# Side-chain swaps in a minibinder against SixA

A helical methionine on the phosphohistidine phosphatase SixA, from Gammaproteobacteria, lay against a tryptophan and two phenylalanines of a 66-residue starting minibinder. All structures and outcomes here were computed, and no binding was measured.

Target sequence: MVRHLVRGDKVNWAIMRHGEAGRAAIDADRRLTVSGREVVVDHARRLSDTAFHPRTIVSSSLVRARETAALVRETAFPDASMLVDDALVPSGIRQGVIGLLMAQVLGAASDCAQPDILLVSHQPLIGDLVAELTGRLVSVHPGTIVGMMMDMPSEGMSSDQTNNGDSSLTWVID

Starting binder: MDDDEYISEEEFRELMRELRREFGEEADEILREFRRWFRFYFPDEPEYVFERVFRRFVRFLRQLRR

In silico complex, binder last:
């Protein structure tokens, strides 16, 4: 059953930069460092203490992002689904995030508690997207997680077109 | 390459067929709602960006339903 989009409601989501990665002959093969893994585990534990509870974790296809997503899942959200989407790679189309968010909303049953989603991606995509959606400039280090709340637009909601950043930055784990 | 070009009319028709297979009569409403979301947050993006993002959305939505 397709859930009709809930008008006027908000979507809680977060986007995370992969942990610190080491060197490799091919950039795509760079893996997390020991310290990078430790930071990701620490941030995942802090995230588990919040009200944010993702049912889906989507990462870029790059090894460092997939490793980060796996650590977050193992540490904090073992029941979450893990998926990969190339909208999240460094060369990805940042506007593709809207598709990931809408798909999560459409996939949720009407009696589902909350359709939270965590995305794992790279700079500068994360900083550019956060600035575009919220008007805020956020320092995004390896392992930083940015929480956001976005309106689900409804019919007739023209919203003030002069401010495309009506989304709220709700928290940062750094 | 394909991410930076218009998708063909045939490819878009195929995407809508896929969406209709999954959601039946609601497929057109899903397209309209997706366009509303996209234009609300990215009002100035050209149509080819919309179409490529929509293609990714349809493919991702199918992945979720598996």
């Amino acid at each position: 059953m397709v859930r009709h989009l809930v008008r006027g409601d908000k979507v809680n989501w977060a986007i995370m930069r992969h942990g610190e990665a080491g060197r490799a002959a091919i950039d795509a093969d760079r893996r997390l460092t020991v310290s990078g893994r430790e930071v990701v585990v620490d941030h995942a534990r802090r995230l588990s203490d919040t009200a944010f509870h993702p049912r889906t974790i989507v990462s870029s296809s790059l090894v460092r992002a997939r490793e980060t997503a796996a650590l977050v899942r193992e540490t904090a959200f073992p029941d979450a689904s893990m998926l990969v989407d190339d909208a999240l790679v460094p060369s990805g189309i940042r506007q593709g995030v809207i598709g990931l968010l809408m798909a999560q909303v459409l996939g949720a049953a009407s009696d589902c508690a909350q359709p939270d989603i965590l995305l794992v991606s790279h700079q500068p995509l994360i900083g550019d997207l956060v600035a575009e959606l919220t008007g805020r400039l956020v320092s995004v280090h390896p392992g930083t997680i940015v929480g956001m709340m976005m309106d689900m637009p409804s019919e007739g909601m023209s919203s003030d077109q002069t401010n495309n950043g009506d989304s709220s930055l709700t928290w940062v784990i750094d | 390459m394909d991410d930076d070009e218009y998708i063909s009319e045939e490819e878009f028709r195929e995407l809508m067929r896929e969406l209709r297979r999954e959601f039946g009569e609601e497929a057109d409403e899903i397209l309209r709602e997706f366009r509303r979301w996209f234009r609300f947050y990215f009002p100035d993006e050209p149509e080819y960006v919309f179409e490529r993002v929509f293609r990714r959305f349809v493919r991702f939505l199918r992945q979720l339903r598996r």

Each mutant was built on the best design so far, called the reference, and compared with it. Residues belong to the binder unless assigned to the target.

## 1. F40Y, F57M

With F40Y and F57M, predicted binding held, and the reference stayed. Tyr40 added a hydrogen bond to target Thr162, while Met57 lost the phenylalanine's contacts with target Met102 and Leu106. Either the swaps offset each other or neither mattered much.

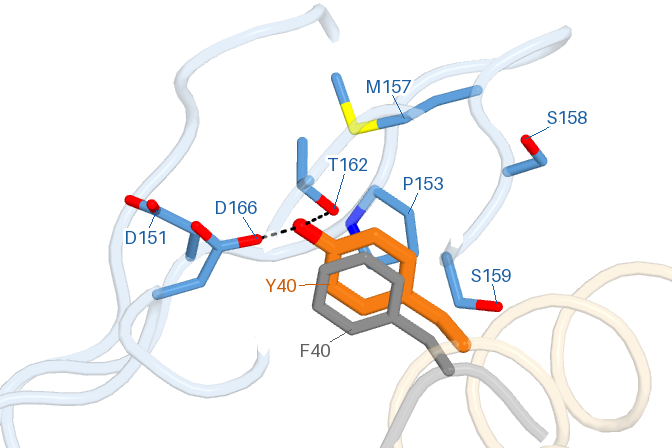
F40Y, with the old side chain gray and the new one orange, near target Pro153, Met157 and Thr162 in blue. The close-ups each come from a single predicted structure, whose polar contacts are dashed; the description keeps to bonds found in a majority of the models.

## 2. R56W, Q63I

The R56W, Q63I mutant was predicted to bind less avidly than the reference. On helix 3, Trp56 exchanged target Asp86 for target Ala87, Ile93 and Gly96, and Ile63 only grazed target Leu83. Removing a positive charge beside an aspartate may have hurt.

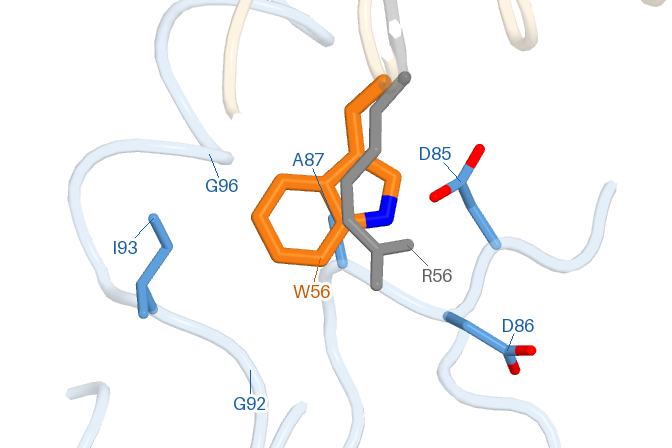
R56W with target Asp85, Asp86, Ala87 and Ile93.

## 3. E26S, E29Q, Y41R, L61I

The E26S, E29Q, Y41R, L61I mutant greatly underperformed the reference in modelled binding. It could not be placed reliably, leaving the cause uncertain. Tyr41 had rested on target Ile98, Leu133 and Met150, a hydrophobic patch that may suit arginine poorly.

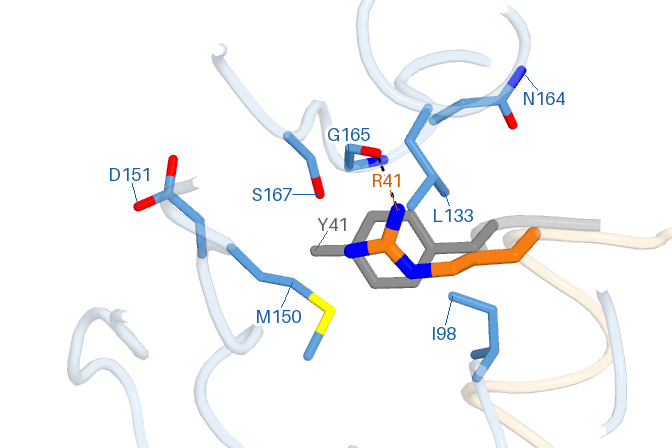
Y41R with target Ile98, Leu133, Met150 and Asp151.

## 4. F34W, F38N, F40I, F42W

The complex bearing F34W, F38N, F40I and F42W was predicted to be far looser than the reference's. Trp42 gained a hydrogen bond to target Glu132, but Asn38 scarcely reached target Gln95, and Ile40 left target Met157 and Ser159. Tyr41 and Glu45 also lost hydrogen bonds, suggesting a broad disturbance.

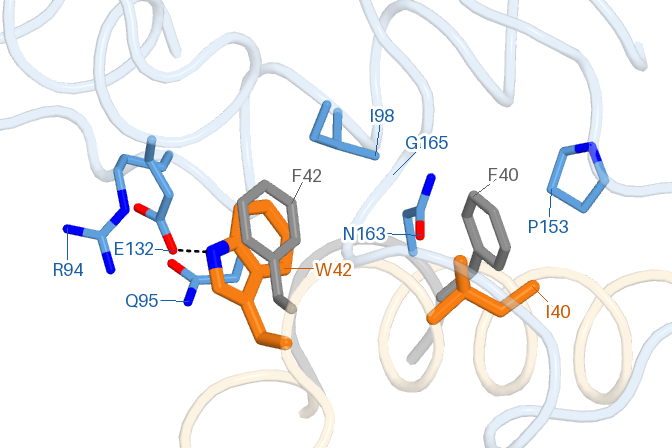
F42W and F40I with target Gln95, Glu132 and Pro153.

## 5. D2N, F40Y, E45D, L61F

With D2N, F40Y, E45D and L61F, predicted binding improved, and this mutant became the reference. Tyr40 hydrogen-bonded to target Asp166, and Phe61 extended to target Gly107. In the loop, the shorter Asp45 kept the bond to target Gln95 without crowding target Glu132, perhaps easing repulsion. Asn2 made no lasting contact, and no swap could be credited alone.

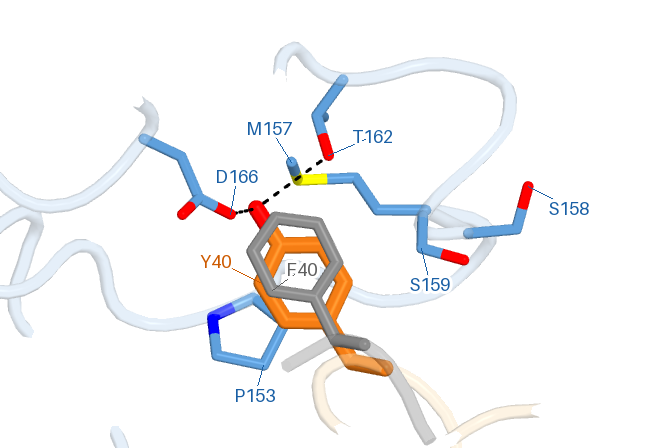
F40Y with target Pro153, Met157 and Asp166.

## 6. E33A, F38Y, Y48D, V53M

The E33A, F38Y, Y48D, V53M mutant was predicted to bind more avidly than the reference, and replaced it. Met53 retained target Gln95 and also reached target Ile93, so its length may have helped. Ala33 and Tyr38 kept their predecessors' partners, and Asp48 had none. Trp37 gained target Leu106 and a hydrogen bond to the backbone of target Pro153.

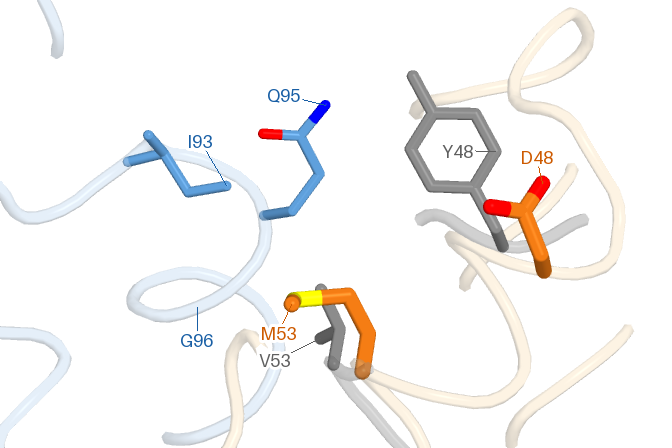
V53M and Y48D with target Ile93, Gln95 and Gly96.

## 7. F34K, F57A

The F34K, F57A mutant fell far below the reference in predicted binding, with no dependable placement. Both phenylalanines had touched target Met102, and Phe57 also covered target Ala103 and Leu106. A charged chain and a methyl group probably covered this greasy surface poorly.

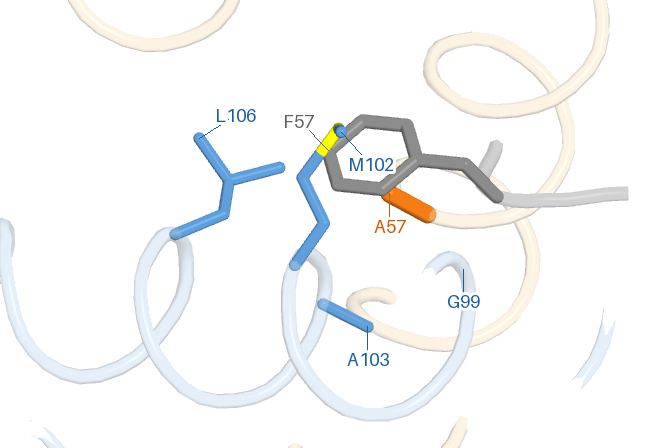
F57A with target Met102, Ala103 and Leu106.

## 8. E26A, Y40F, Y41L, F42L

The complex bearing E26A, Y40F, Y41L and F42L was expected to be much looser than the reference's. Leu41 lost target Met150 and the backbone hydrogen bond to target Asp151, while Leu42 lost target Arg94 and Ile98. Contacts at positions 26 and 40 changed little, so removing the neighbouring rings together was a plausible cause.

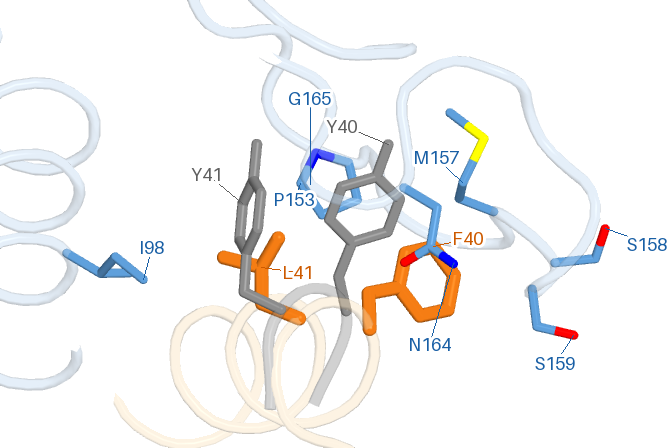
Y40F and Y41L with target Ile98, Pro153 and Met157.

## 9. I30L, R36E, F57P, R65I

With I30L, R36E, F57P and R65I, predicted binding worsened sharply, and no trustworthy complex emerged. Proline may have disrupted helix 3, and Glu36 put an acid where arginine had lain against target Glu155. Neither effect was isolated.

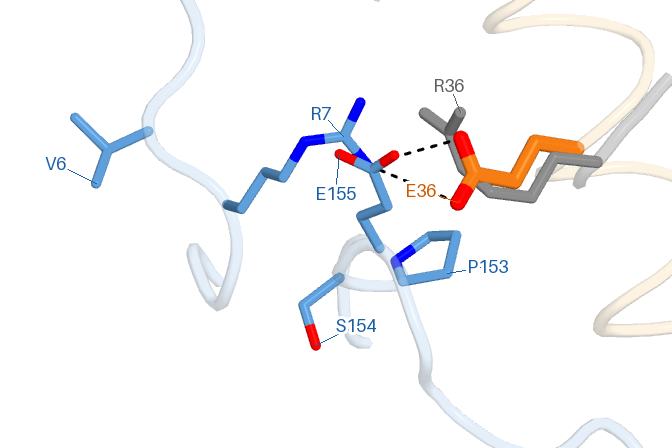
R36E with target Pro153, Ser154 and Glu155.

## 10. A33V, W37K, Y40L, D45Y

The A33V, W37K, Y40L, D45Y mutant was predicted to bind far less avidly than the reference, and its position was unresolved. Trp37 had bridged the target's helix at Met102, Val105 and Leu106 to the target's Met152 and Pro153. Lysine probably could not replace that broad ring, though the other swaps may have contributed.

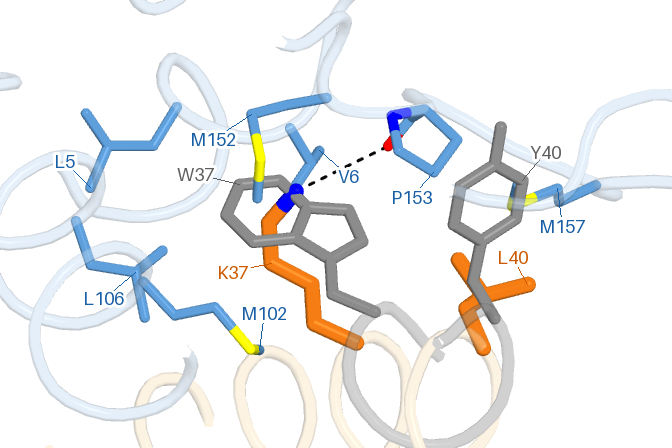
W37K and Y40L with target Met102, Leu106, Met152 and Pro153.

## 11. R36Y, Y41L

The R36Y, Y41L mutant paralleled the reference in modelled binding and was not kept. Leu41 again lost the bond to target Asp151. Tyr36 reached target Val6 and bonded to the target backbone at Ser154 and Gly156 instead of Pro153, possibly compensating.

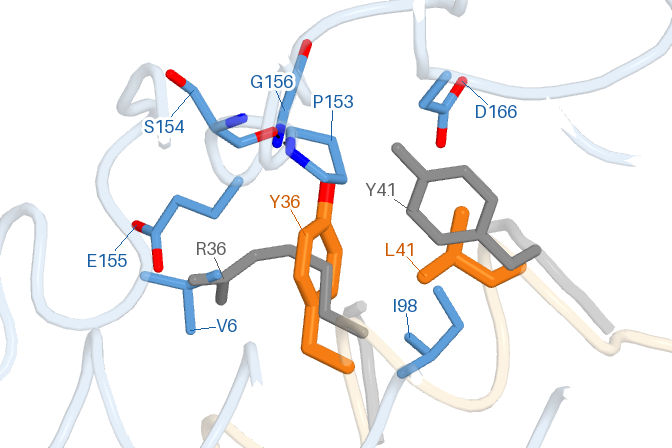
R36Y and Y41L with target Val6, Ile98, Ser154 and Gly156.

## 12. W37E, Y41F, M53Q, F61Y

The complex bearing W37E, Y41F, M53Q and F61Y was computed to be far looser than the reference's. Glu37 lost target Val105 and Leu106, Gln53 lost target Ile93, and hydrogen bonds from positions 36, 37 and 41 to the target backbone vanished. Tyr61 preserved the phenylalanine's contacts. A charge against the target's methionines may have been especially costly.

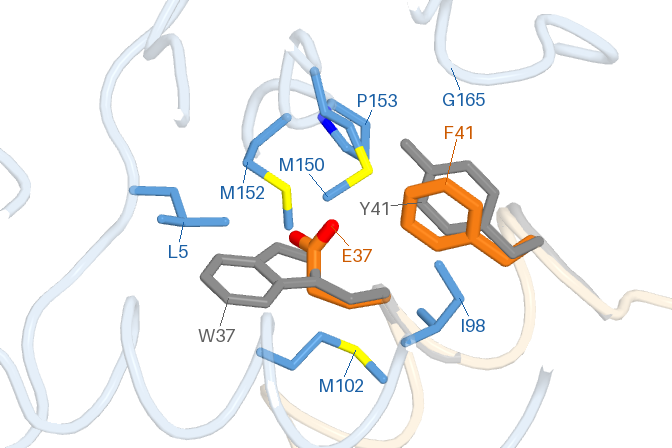
W37E and Y41F with target Met102, Met150, Met152 and Pro153.

## 13. E29R, Q63E

With E29R and Q63E, predicted binding held, leaving the reference in place. Before and after, position 29 had no steady partner and position 63 merely brushed target Leu83 and Val84, which may explain why charge mattered little.

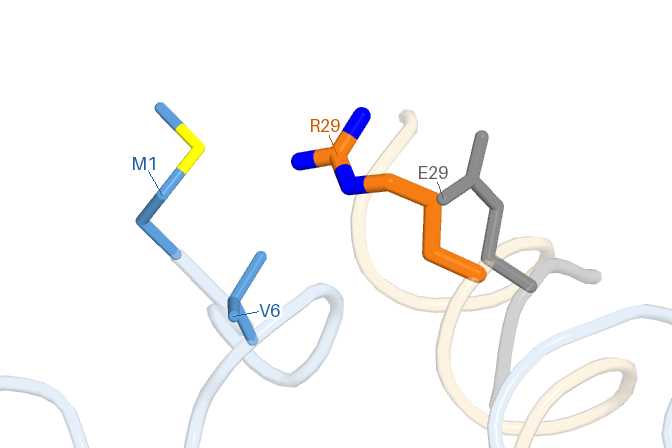
E29R with target Met1 and Val6.

## 14. E29N, W37K, R56I, L64M

The E29N, W37K, R56I, L64M mutant was expected to bind much less avidly than the reference, and its new contacts could not be established. It lacked both the Trp37 ring and the charge that had let Arg56 form a salt bridge with target Asp85. Either loss could have mattered.

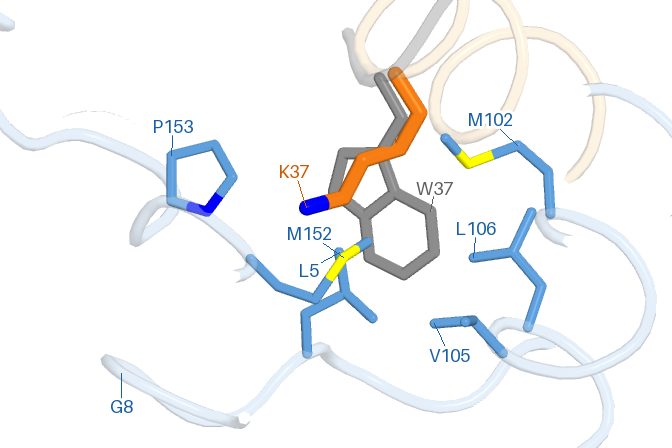
W37K with target Met102, Val105, Leu106 and Pro153.

## 15. M1N, F57M

The M1N, F57M mutant outperformed the reference in predicted binding and took its place. Met57 kept target Ala103 and Leu106 but left target Met102, Ala33 lost target Leu106, and position 1 stayed off the interface. These contacts did not explain the gain, and F57M had brought none alongside F40Y in mutant 1.

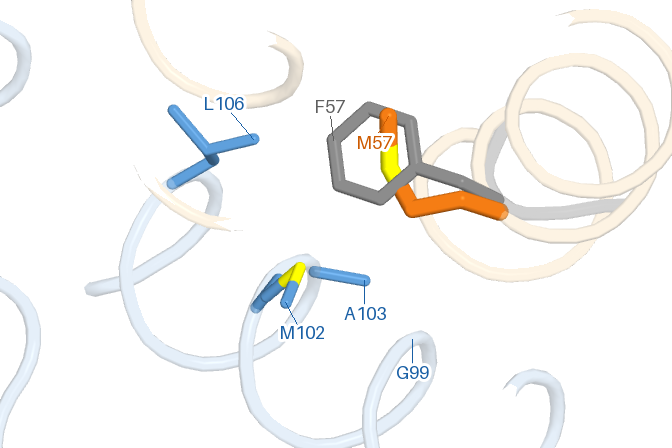
F57M with target Met102, Ala103 and Leu106.

## 16. D4N, E51R

The complex bearing D4N and E51R was predicted to be about as tight as that of the reference, which stayed. Neither position engaged the target consistently, before or after.

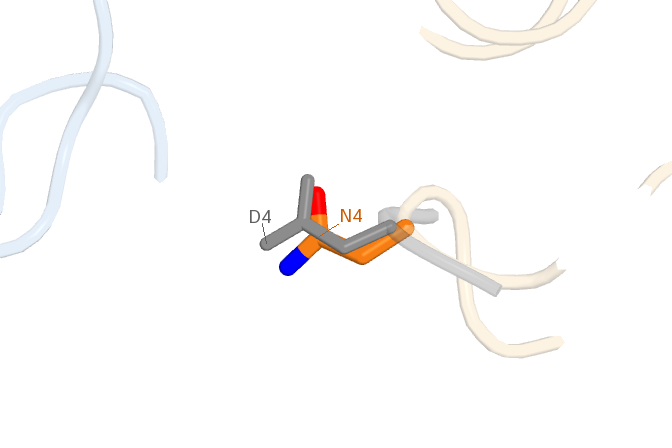
D4N, with no target residue near enough to draw.

## The final design

Mutant 15 was the best overall, predicted to bind far better than the start. It carried M1N, D2N, E33A, F38Y, F40Y, E45D, Y48D, V53M, F57M and L61F.

Final binder: NNDDEYISEEEFRELMRELRREFGEEADEILRAFRRWYRYYFPDDPEDVFERMFRRMVRFFRQLRR

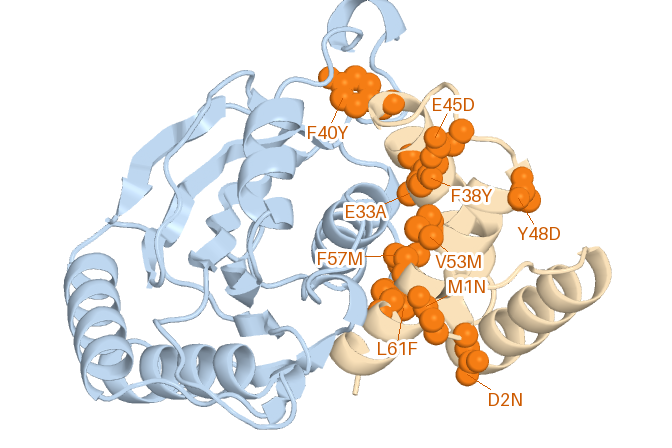
The final complex, with the target pale blue, the binder pale orange and side chains differing from the start as orange spheres.

## What the predictions favored

The predictions favored hydrophobic cover for the target's helix around Met102, Ala103 and Leu106, supplied by Phe34, Trp37, Met57, Phe60 and Phe61. Trp37 also bonded to the target backbone, and every mutant replacing it fared far worse, although each introduced a charge there and carried other swaps.

Around that core, they favored aromatic rings at 38, 40 and 42, a long nonpolar chain at 53, a short hydrogen-bonding residue at 45 facing target Gln95, and arginine at 56 near target Asp85. Tyr41 bonded to the backbone of target Asp151, though leucine was tolerated alongside Tyr36.

These preferences were inferred from combined swaps. With that caution, the predictions argued against charges at 34 or 37, alanine or proline at 57, and removing the rings at 41 and 42 together. Charge changes at 4, 29, 51 and 63 made little predicted difference in the mutants confined to those positions.